# Designing a minibinder against an invasion associated locus B family protein

A phenylalanine at the end of a beta strand is the landmark of this site on the target, an invasion associated locus B family protein from Bartonella. With a nearby methionine and isoleucine, it forms a hydrophobic strip that the 66-residue starting binder covers. All structures and binding outcomes here are computed, and none has been measured.

Target sequence: MMKRQNILMKIFFVFALLCKSESFANENSNIYTVQPPHLSIPKGEPGETRRIIMQFYHWTLICDETQKFKQGICNVTQTVHDHDDNTIFSWSLVATKNGQAIMLFRTLPNADINVPIRVFMEGVKKPILIDYTQCNETVCLAQSPVGPILSKQIEKDKKVRISYKIKEGKIFSFIVPFKGLRAALNSLQR

Starting binder: MMKVKMWIQDSNGIFVYLVLFELNDKDKAVKAEIFDLKKKKKIKEIEKEFDLSKLVMEFVREYFYK

In silico complex, binder last:
């Protein structure tokens, strides 16, 4: 009754499924796209505020300037969309009052905040874990300073893989490039 | 050589200027062309090495606050 070939095929399928871990290459390259952020209308009275938008490959620098030549607040932002063009993630670099750069992460509002955001770098075994700070009805937020490891990745125009989990159990995992970010950051503080 | 586009948007969300930059391998601007989007013409061309942050401040001052 039982064929040895059928038993080996079933064992082989189970072993292949057990060895099947998160695939970095094929699913992410075909499902997700990196796009510029959606632009809002600048805050302020008409004629008081001007917005400067610069596109560095997949990174967008946005600065708001006033007529009085105040130092503008700038951010450098990248957005990720799914195949249906829904925004599923964005991240920005923003300077704090003391001049340190902070990365801000924005996920879908149904993120499972008990599971940190993970940032994987090629050739680095441990991901960076980023804890959420808050959620509302439209977004979940997380933040992290830009450390020396990420700074080196940015300087070398590397790519990173970012993943986060939603409450339904789905994991979003996508590759985002740093190409252009170094030039964008250099345009801010020189 | 890297090419960078810069748009200037007014507080009504209207794009009023486009600047096309060329950057060298040290991320310094070496050329800029400035277009007036309402007049649909190039109004300035700059061919020198400069700091983008200084250029942005000079450009905003020259074309928005004069």
């Amino acid at each position: 009754m039982m064929k040895r070939q059928n038993i080996l095929m079933k064992i082989f399928f189970v072993f292949a499924l057990l060895c099947k871990s998160e695939s970095f290459a094929n699913e992410n390259s075909n499902i997700y796209t990196v796009q510029p952020p959606h632009l809002s209308i600048p805050k302020g009275e008409p004629g008081e505020t001007r917005r400067i938008i610069m596109q560095f490959y997949h990174w967008t620098l946005i600065c708001d300037e006033t007529q009085k030549f105040k130092q503008g607040i700038c951010n450098v932002t990248q957005t990720v969309h799914d195949h249906d063009d829904n925004t599923i993630f964005s991240w920005s670099l923003v300077a704090t009052k003391n001049g340190q750069a902070i990365m801000l992460f924005r996920t879908l509002p149904n993120a499972d905040i008990n599971v940190p955001i993970r940032v994987f770098m090629e050739g680095v075994k441990k991901p960076i874990l980023i804890d959420y700070t808050q959620c509302n009805e439209t977004v979940c937020l997380a933040q992290s300073p830009v450390g020396p490891i990420l700074s080196k990745q940015i300087e070398k125009d590397k790519k990173v893989r970012i993943s986060y989990k939603i409450k339904e159990g789905k994991i979003f995992s996508f590759i985002v490039p740093f190409k252009g970010l170094r030039a964008a950051l250099n345009s801010l503080q020189r | 050589m890297m090419k960078v586009k810069m748009w200037i948007q007014d507080s009504n969300g209207i794009f009023v200027y486009l600047v096309l930059f060329e950057l060298n391998d040290k991320d310094k601007a070496v050329k800029a062309e400035i277009f007036d989007l309402k007049k649909k013409k190039k109004i300035k061309e700059i061919e020198k090495e400069f700091d983008l942050s200084k250029l942005v401040m000079e450009f905003v001052r020259e074309y928005f606050y004069k």

The binder's first strand pairs with the target's, with backbone hydrogen bonds from binder K5, W7 and Q9 to target Q55, I53 and R51. Side chains from the binder's sheet and helix cover the strip, target I52, M54 and F56. Each mutant is built on the best design so far, called the reference, and compared with it.

## The helix and the rim of the strip

L52T/Y65F changes both ends of the binder helix. L52 rests on target F56 and S187, while Y65 hydrogen bonds to the backbone of target T66 and Q67 and touches F69. The predicted effect on binding is neutral, so the starting design stays. T52 only grazes target N186 and S187, and F65 shifts to target R50. A new salt bridge from binder R61 to target E65 may offset the losses.

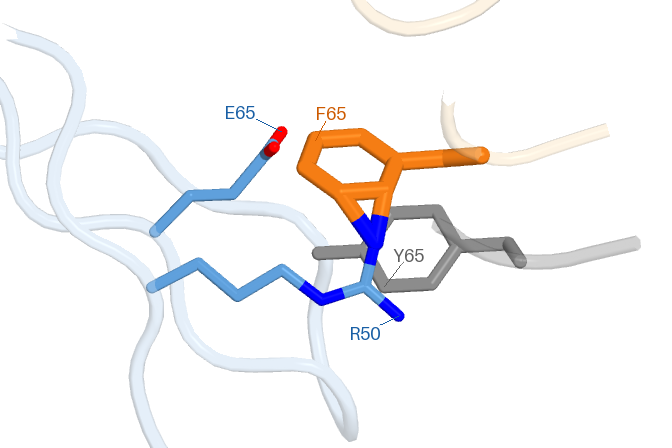
Y65F near target R50 and E65, with the old binder laid onto the new pose, the old side chain gray, the new one orange and target residues blue. In every panel, a dashed line is a polar contact in that particular model; the text goes by what most predictions agree on, which may be fewer bonds.

F15P/E58A replaces a loop phenylalanine lying against target L39 and a helix glutamate with no stable partner. This mutant seems, by prediction, to bind about as strongly as the reference and is set aside. Neither new residue holds a target contact, which suggests that the L39 contact is dispensable.

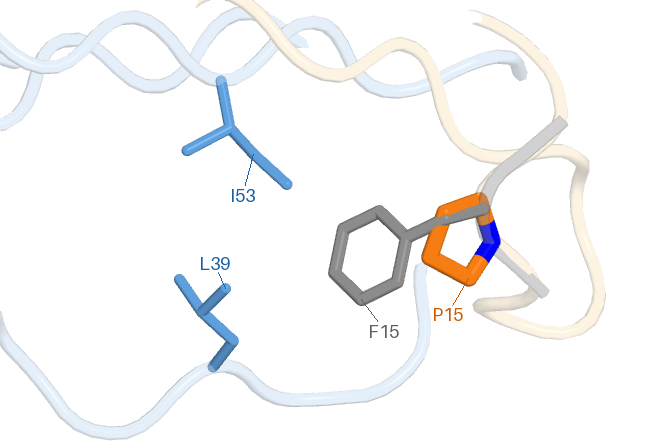
F15P with target L39 and I53.

V4S/S53E alters a valine that sits on target M54 and F56 and a serine that meets target S187. The mutant is expected to equal the reference, which stays. S4 hydrogen bonds to the backbone of target Q55, and E53 skims target S187 through R190. The new bond may compensate for lost hydrophobic packing.

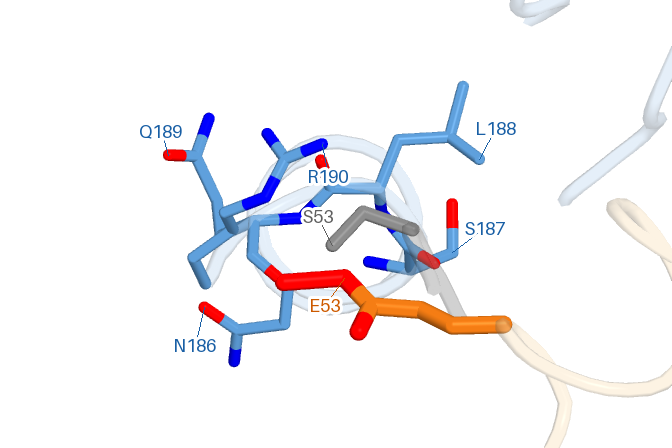
S53E beside target N186 through R190.

D27S shortens a residue in the binder's third strand that forms a salt bridge with target R182, touches A183 and hydrogen bonds to N186. Modelled association seems to hold, and the mutation is not carried forward. Serine loses the salt bridge but still bonds to N186, which may be enough here.

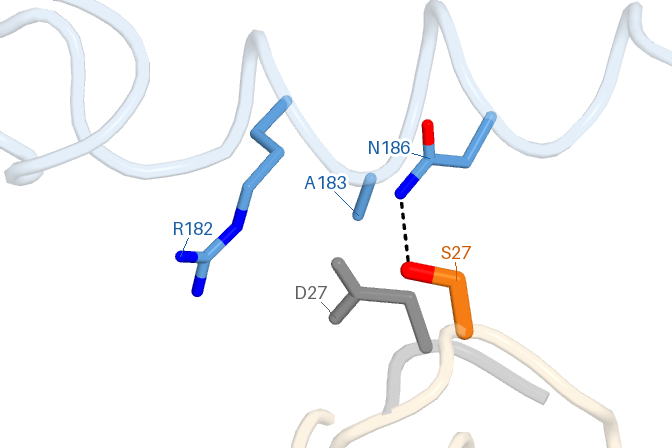
D27S facing target R182, A183 and N186.

## The far end of the helix and the neighboring loops

M57R changes a helix methionine that has no lasting target contact. The predicted consequence is stronger binding, and this becomes the reference. R57 lies against target F69, while binder F59 and Y63 pick up target R50 and some packing on target M54 is lost. Arginine's long side chain and flat charged tip suit an aromatic neighbor, a plausible source of the gain.

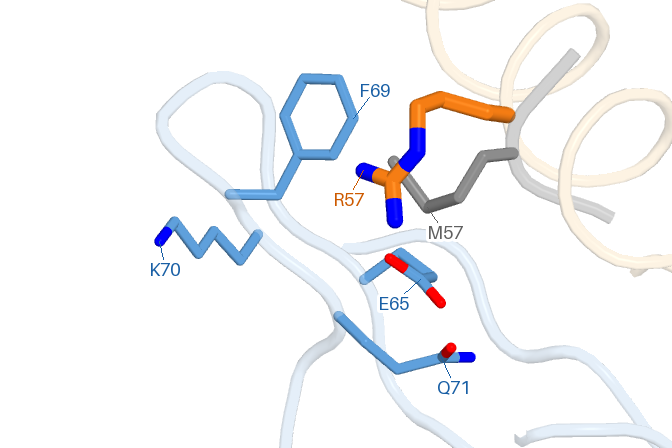
M57R among target E65, F69, K70 and Q71.

Y65W enlarges a binder tyrosine that now only brushes target Q67. The computed effect is neutral, so tyrosine stays. W65 spreads across target R50, E65, T66 and Q67, but other helix residues lose contacts with target I52 and R50, so the changes may cancel.

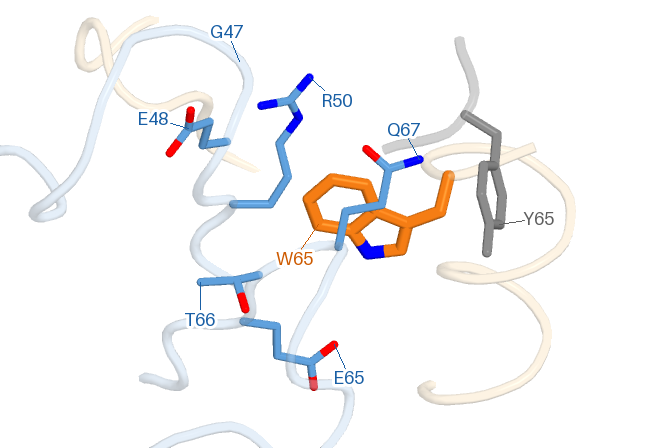
Y65W near target R50, E65, T66 and Q67, with the old binder laid onto the new pose.

Y65E swaps the same lightly engaged tyrosine for an acid. The mutant appears to bind about as well as the reference in the prediction and is not kept. The glutamate finds no stable partner, consistent with the tyrosine contributing little in this background.

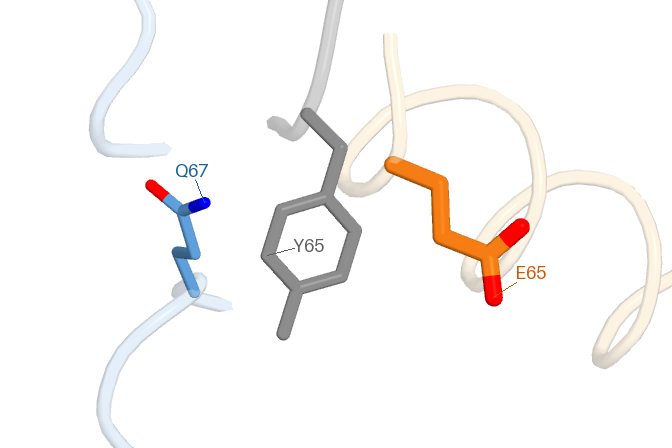
Y65E with target Q67.

N12D puts a charge on a binder loop residue at the fringe of target P46. The mutant is expected to match the reference, so asparagine remains. D12 settles against P46 and binder D10 bonds to the backbone of target G47, but these added contacts bring no evident benefit.

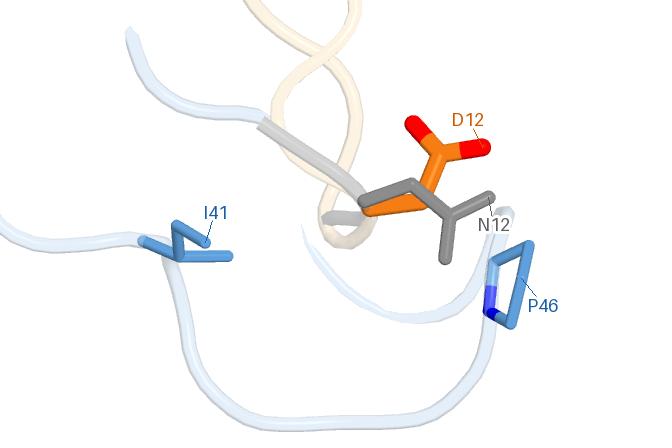
N12D near target I41 and P46.

## The paired strand and the sheet behind it

I8L changes a first-strand residue wedged against target R50 and I52. Predicted association improves, and L8 joins R57 in the reference. Leucine itself keeps only I52, but binder F21, L52 and S53 regain target M54, F56 and S187, while other helix contacts with R50 and I52 lapse. Moving the side chain's branch point may let the binder sit better along the strip.

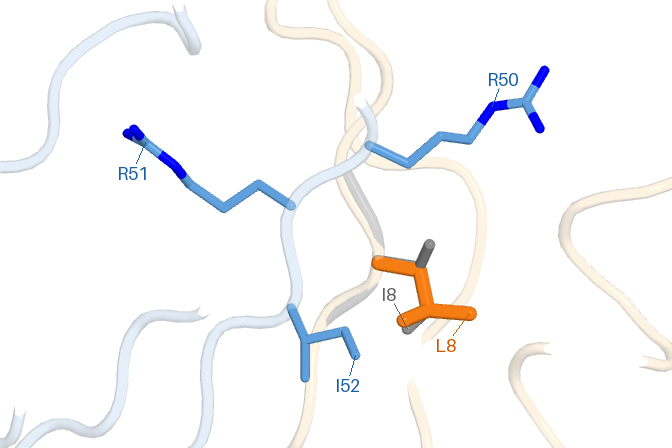
I8L against target R50, R51 and I52.

K5P/Y65W replaces the lysine paired with target Q55 and the tyrosine, which in this reference again bonds to the backbone of target T66 and Q67. The computed result is strengthened binding, and both mutations carry forward. P5 keeps the backbone bond, as proline can through its carbonyl, and adds packing against Q55. W65 covers target R50, E65, T66 and Q67. The earlier neutral Y65W hints at a role for proline, but the background has changed, so neither mutation can claim the gain alone.

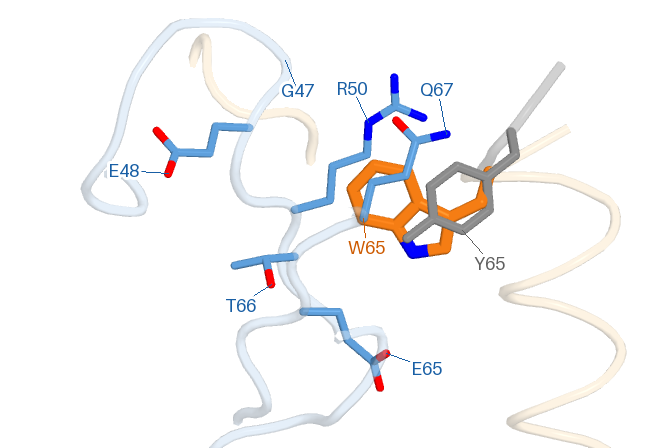
Y65W beside target R50, E65, T66 and Q67, with the old binder superimposed on the new pose.

F35E/L37W alters the binder's third strand and the following loop, where neither residue steadily touches the target. The predicted effect is unfavorable, and the pair is dropped. The replacements make no stable contact either, so the interface does not explain the loss. An effect on the binder's own fold is possible.

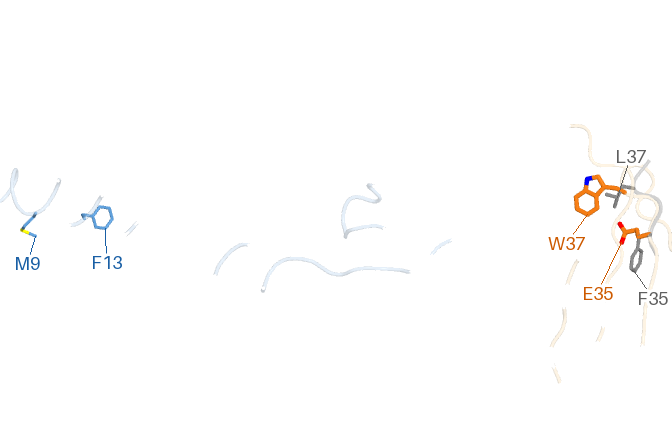
L37W and F35E, shown with target M9 and F13.

L8W/F64Y changes a leucine now only lightly touching target R51 and I52, and a phenylalanine that meets target R50 through packing and a backbone hydrogen bond. The modelled mutant seems to bind less strongly than the reference and is discarded. Both new rings lie against R50, and position 64 loses its hydrogen bond. Crowding there could be responsible, as could binder R61 approaching the like-charged target K70.

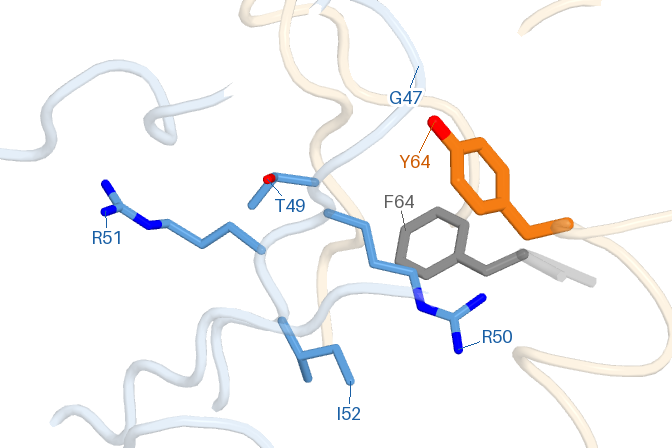
F64Y near target G47, T49, R50, R51 and I52.

## The side facing the target helix

M2E/L18Y replaces a methionine nestled against target F56 and Y57 and a second-strand leucine without a steady target contact. The mutant is expected to fall far short of the reference and is rejected. E2 hydrogen bonds to Y57 but leaves F56, and binder V4 loses target M54. A charge probably suits this hydrophobic patch poorly, although Y18, still without a target partner, might disturb the binder itself.

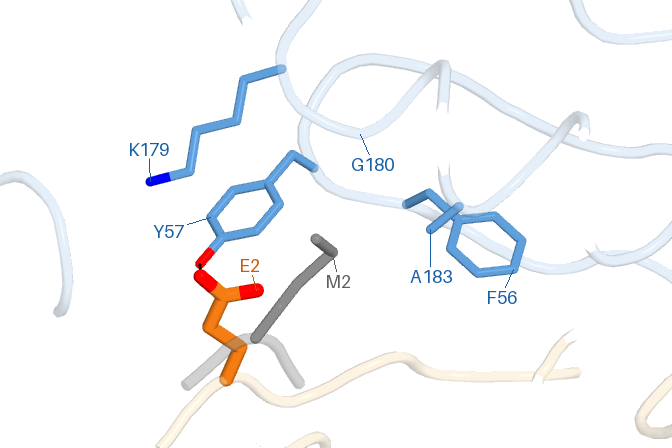
M2E with target F56, Y57, K179, G180 and A183.

D27N/F35L neutralizes the aspartate that engages target R182, A183 and N186 and trims F35, which has no regular target partner. Predicted association deteriorates sharply, and the reference stands. N27 retains only glancing contact with those residues, and L35 gains none. Lost charge alone is an unlikely explanation, since D27S is tolerated in the starting design. Losing the N186 bond as well may matter, or the cause may be removing F35, which the weaker F35E/L37W mutant also does.

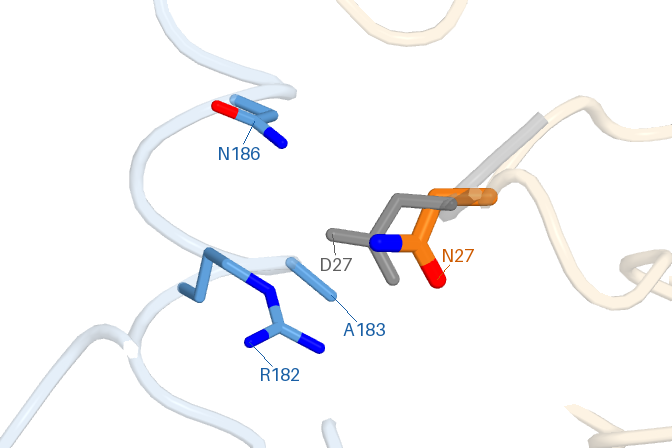
D27N facing target R182, A183 and N186.

## Around target G47, R50 and R51

S11D/F64L changes a loop serine that touches target P46 and bonds to the G47 backbone, along with the phenylalanine on target R50. The predicted consequence is much stronger binding, and both mutations enter the reference. D11 keeps the bond and fits against G47, while L64 preserves the R50 interactions and adds target E65. Binder M2, L8 and Q9 also gain packing on target A183, I52 and R51. A smaller residue at 64 may ease the fit, and an acid may suit the nearby target arginines, but the contributions cannot be separated.

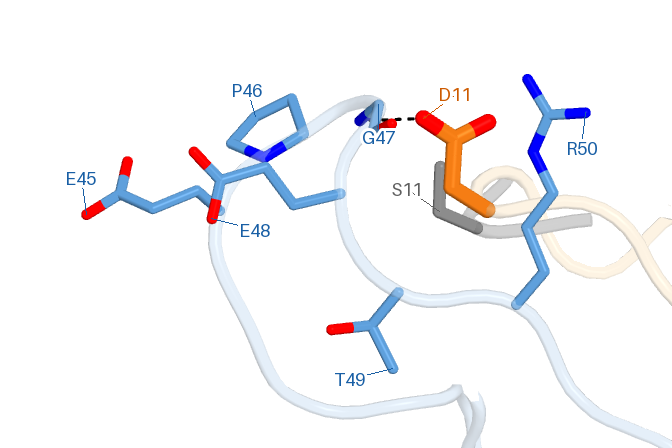
S11D alongside target E45 through R50.

M2Q/Q9F replaces the methionine on target F56, Y57 and A183 and the glutamine that pairs with and leans on target R51. The computed effect is strongly unfavorable, and neither mutation is kept. The mutant cannot be placed reliably on the target, so there are no new contacts to interpret. Another polar replacement for M2 is suspicious, but F9 could equally be the cause.

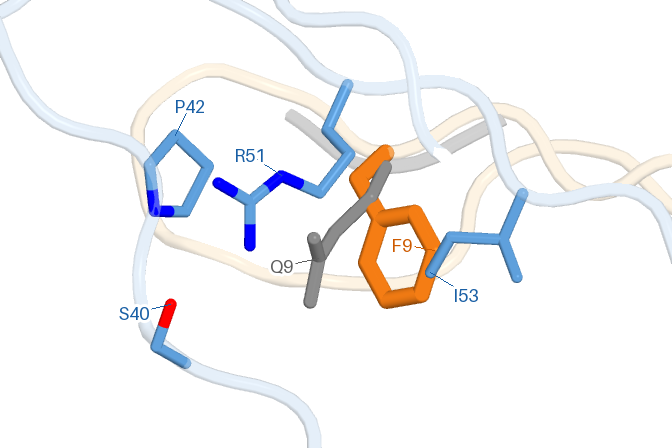
Q9F near target S40, P42, R51 and I53, with the mutant laid onto the earlier design's pose.

## The whole interface

The best design carries K5P/I8L/S11D/M57R/F64L/Y65W. It is predicted to bind far better than the starting binder, and its interface is modelled with confidence.

Final binder: MMKVPMWLQDDNGIFVYLVLFELNDKDKAVKAEIFDLKKKKKIKEIEKEFDLSKLVREFVREYLWK

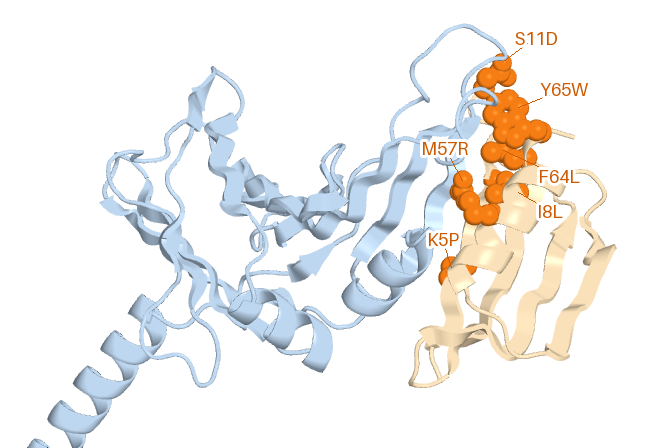
The final complex, with the target pale blue, the binder pale orange and side chains that differ from the start as orange spheres.

The predictions favor a binder strand whose positions 5, 7 and 9 pair with target Q55, I53 and R51, with proline accepted at 5. They favor hydrophobic cover over target I52, M54 and F56, supplied by binder M2, V4, M6, L8, F21, L52, V56 and V60, although small polar residues at 4 and 52 are tolerated in the pairs tried. Binder position 27 appears to want a side chain that hydrogen bonds to target N186, as aspartate and serine do.

On the binder helix, the favored residue at 57 is arginine, which in the final model forms a salt bridge with target E65 and bonds to the K70 backbone. Leucine at 64 and tryptophan at 65 cover target R50 and E65, and aspartate at 11 holds the target's G47 backbone, though each is adopted as part of a pair.

The predictions argue against enlarging binder positions 8 and 64 together. They also counsel caution with polar residues at 2 and with replacing F35, even though it makes no steady target contact. All these warnings come from double mutants, so the accompanying L18Y, Q9F, L37W and D27N remain suspect too.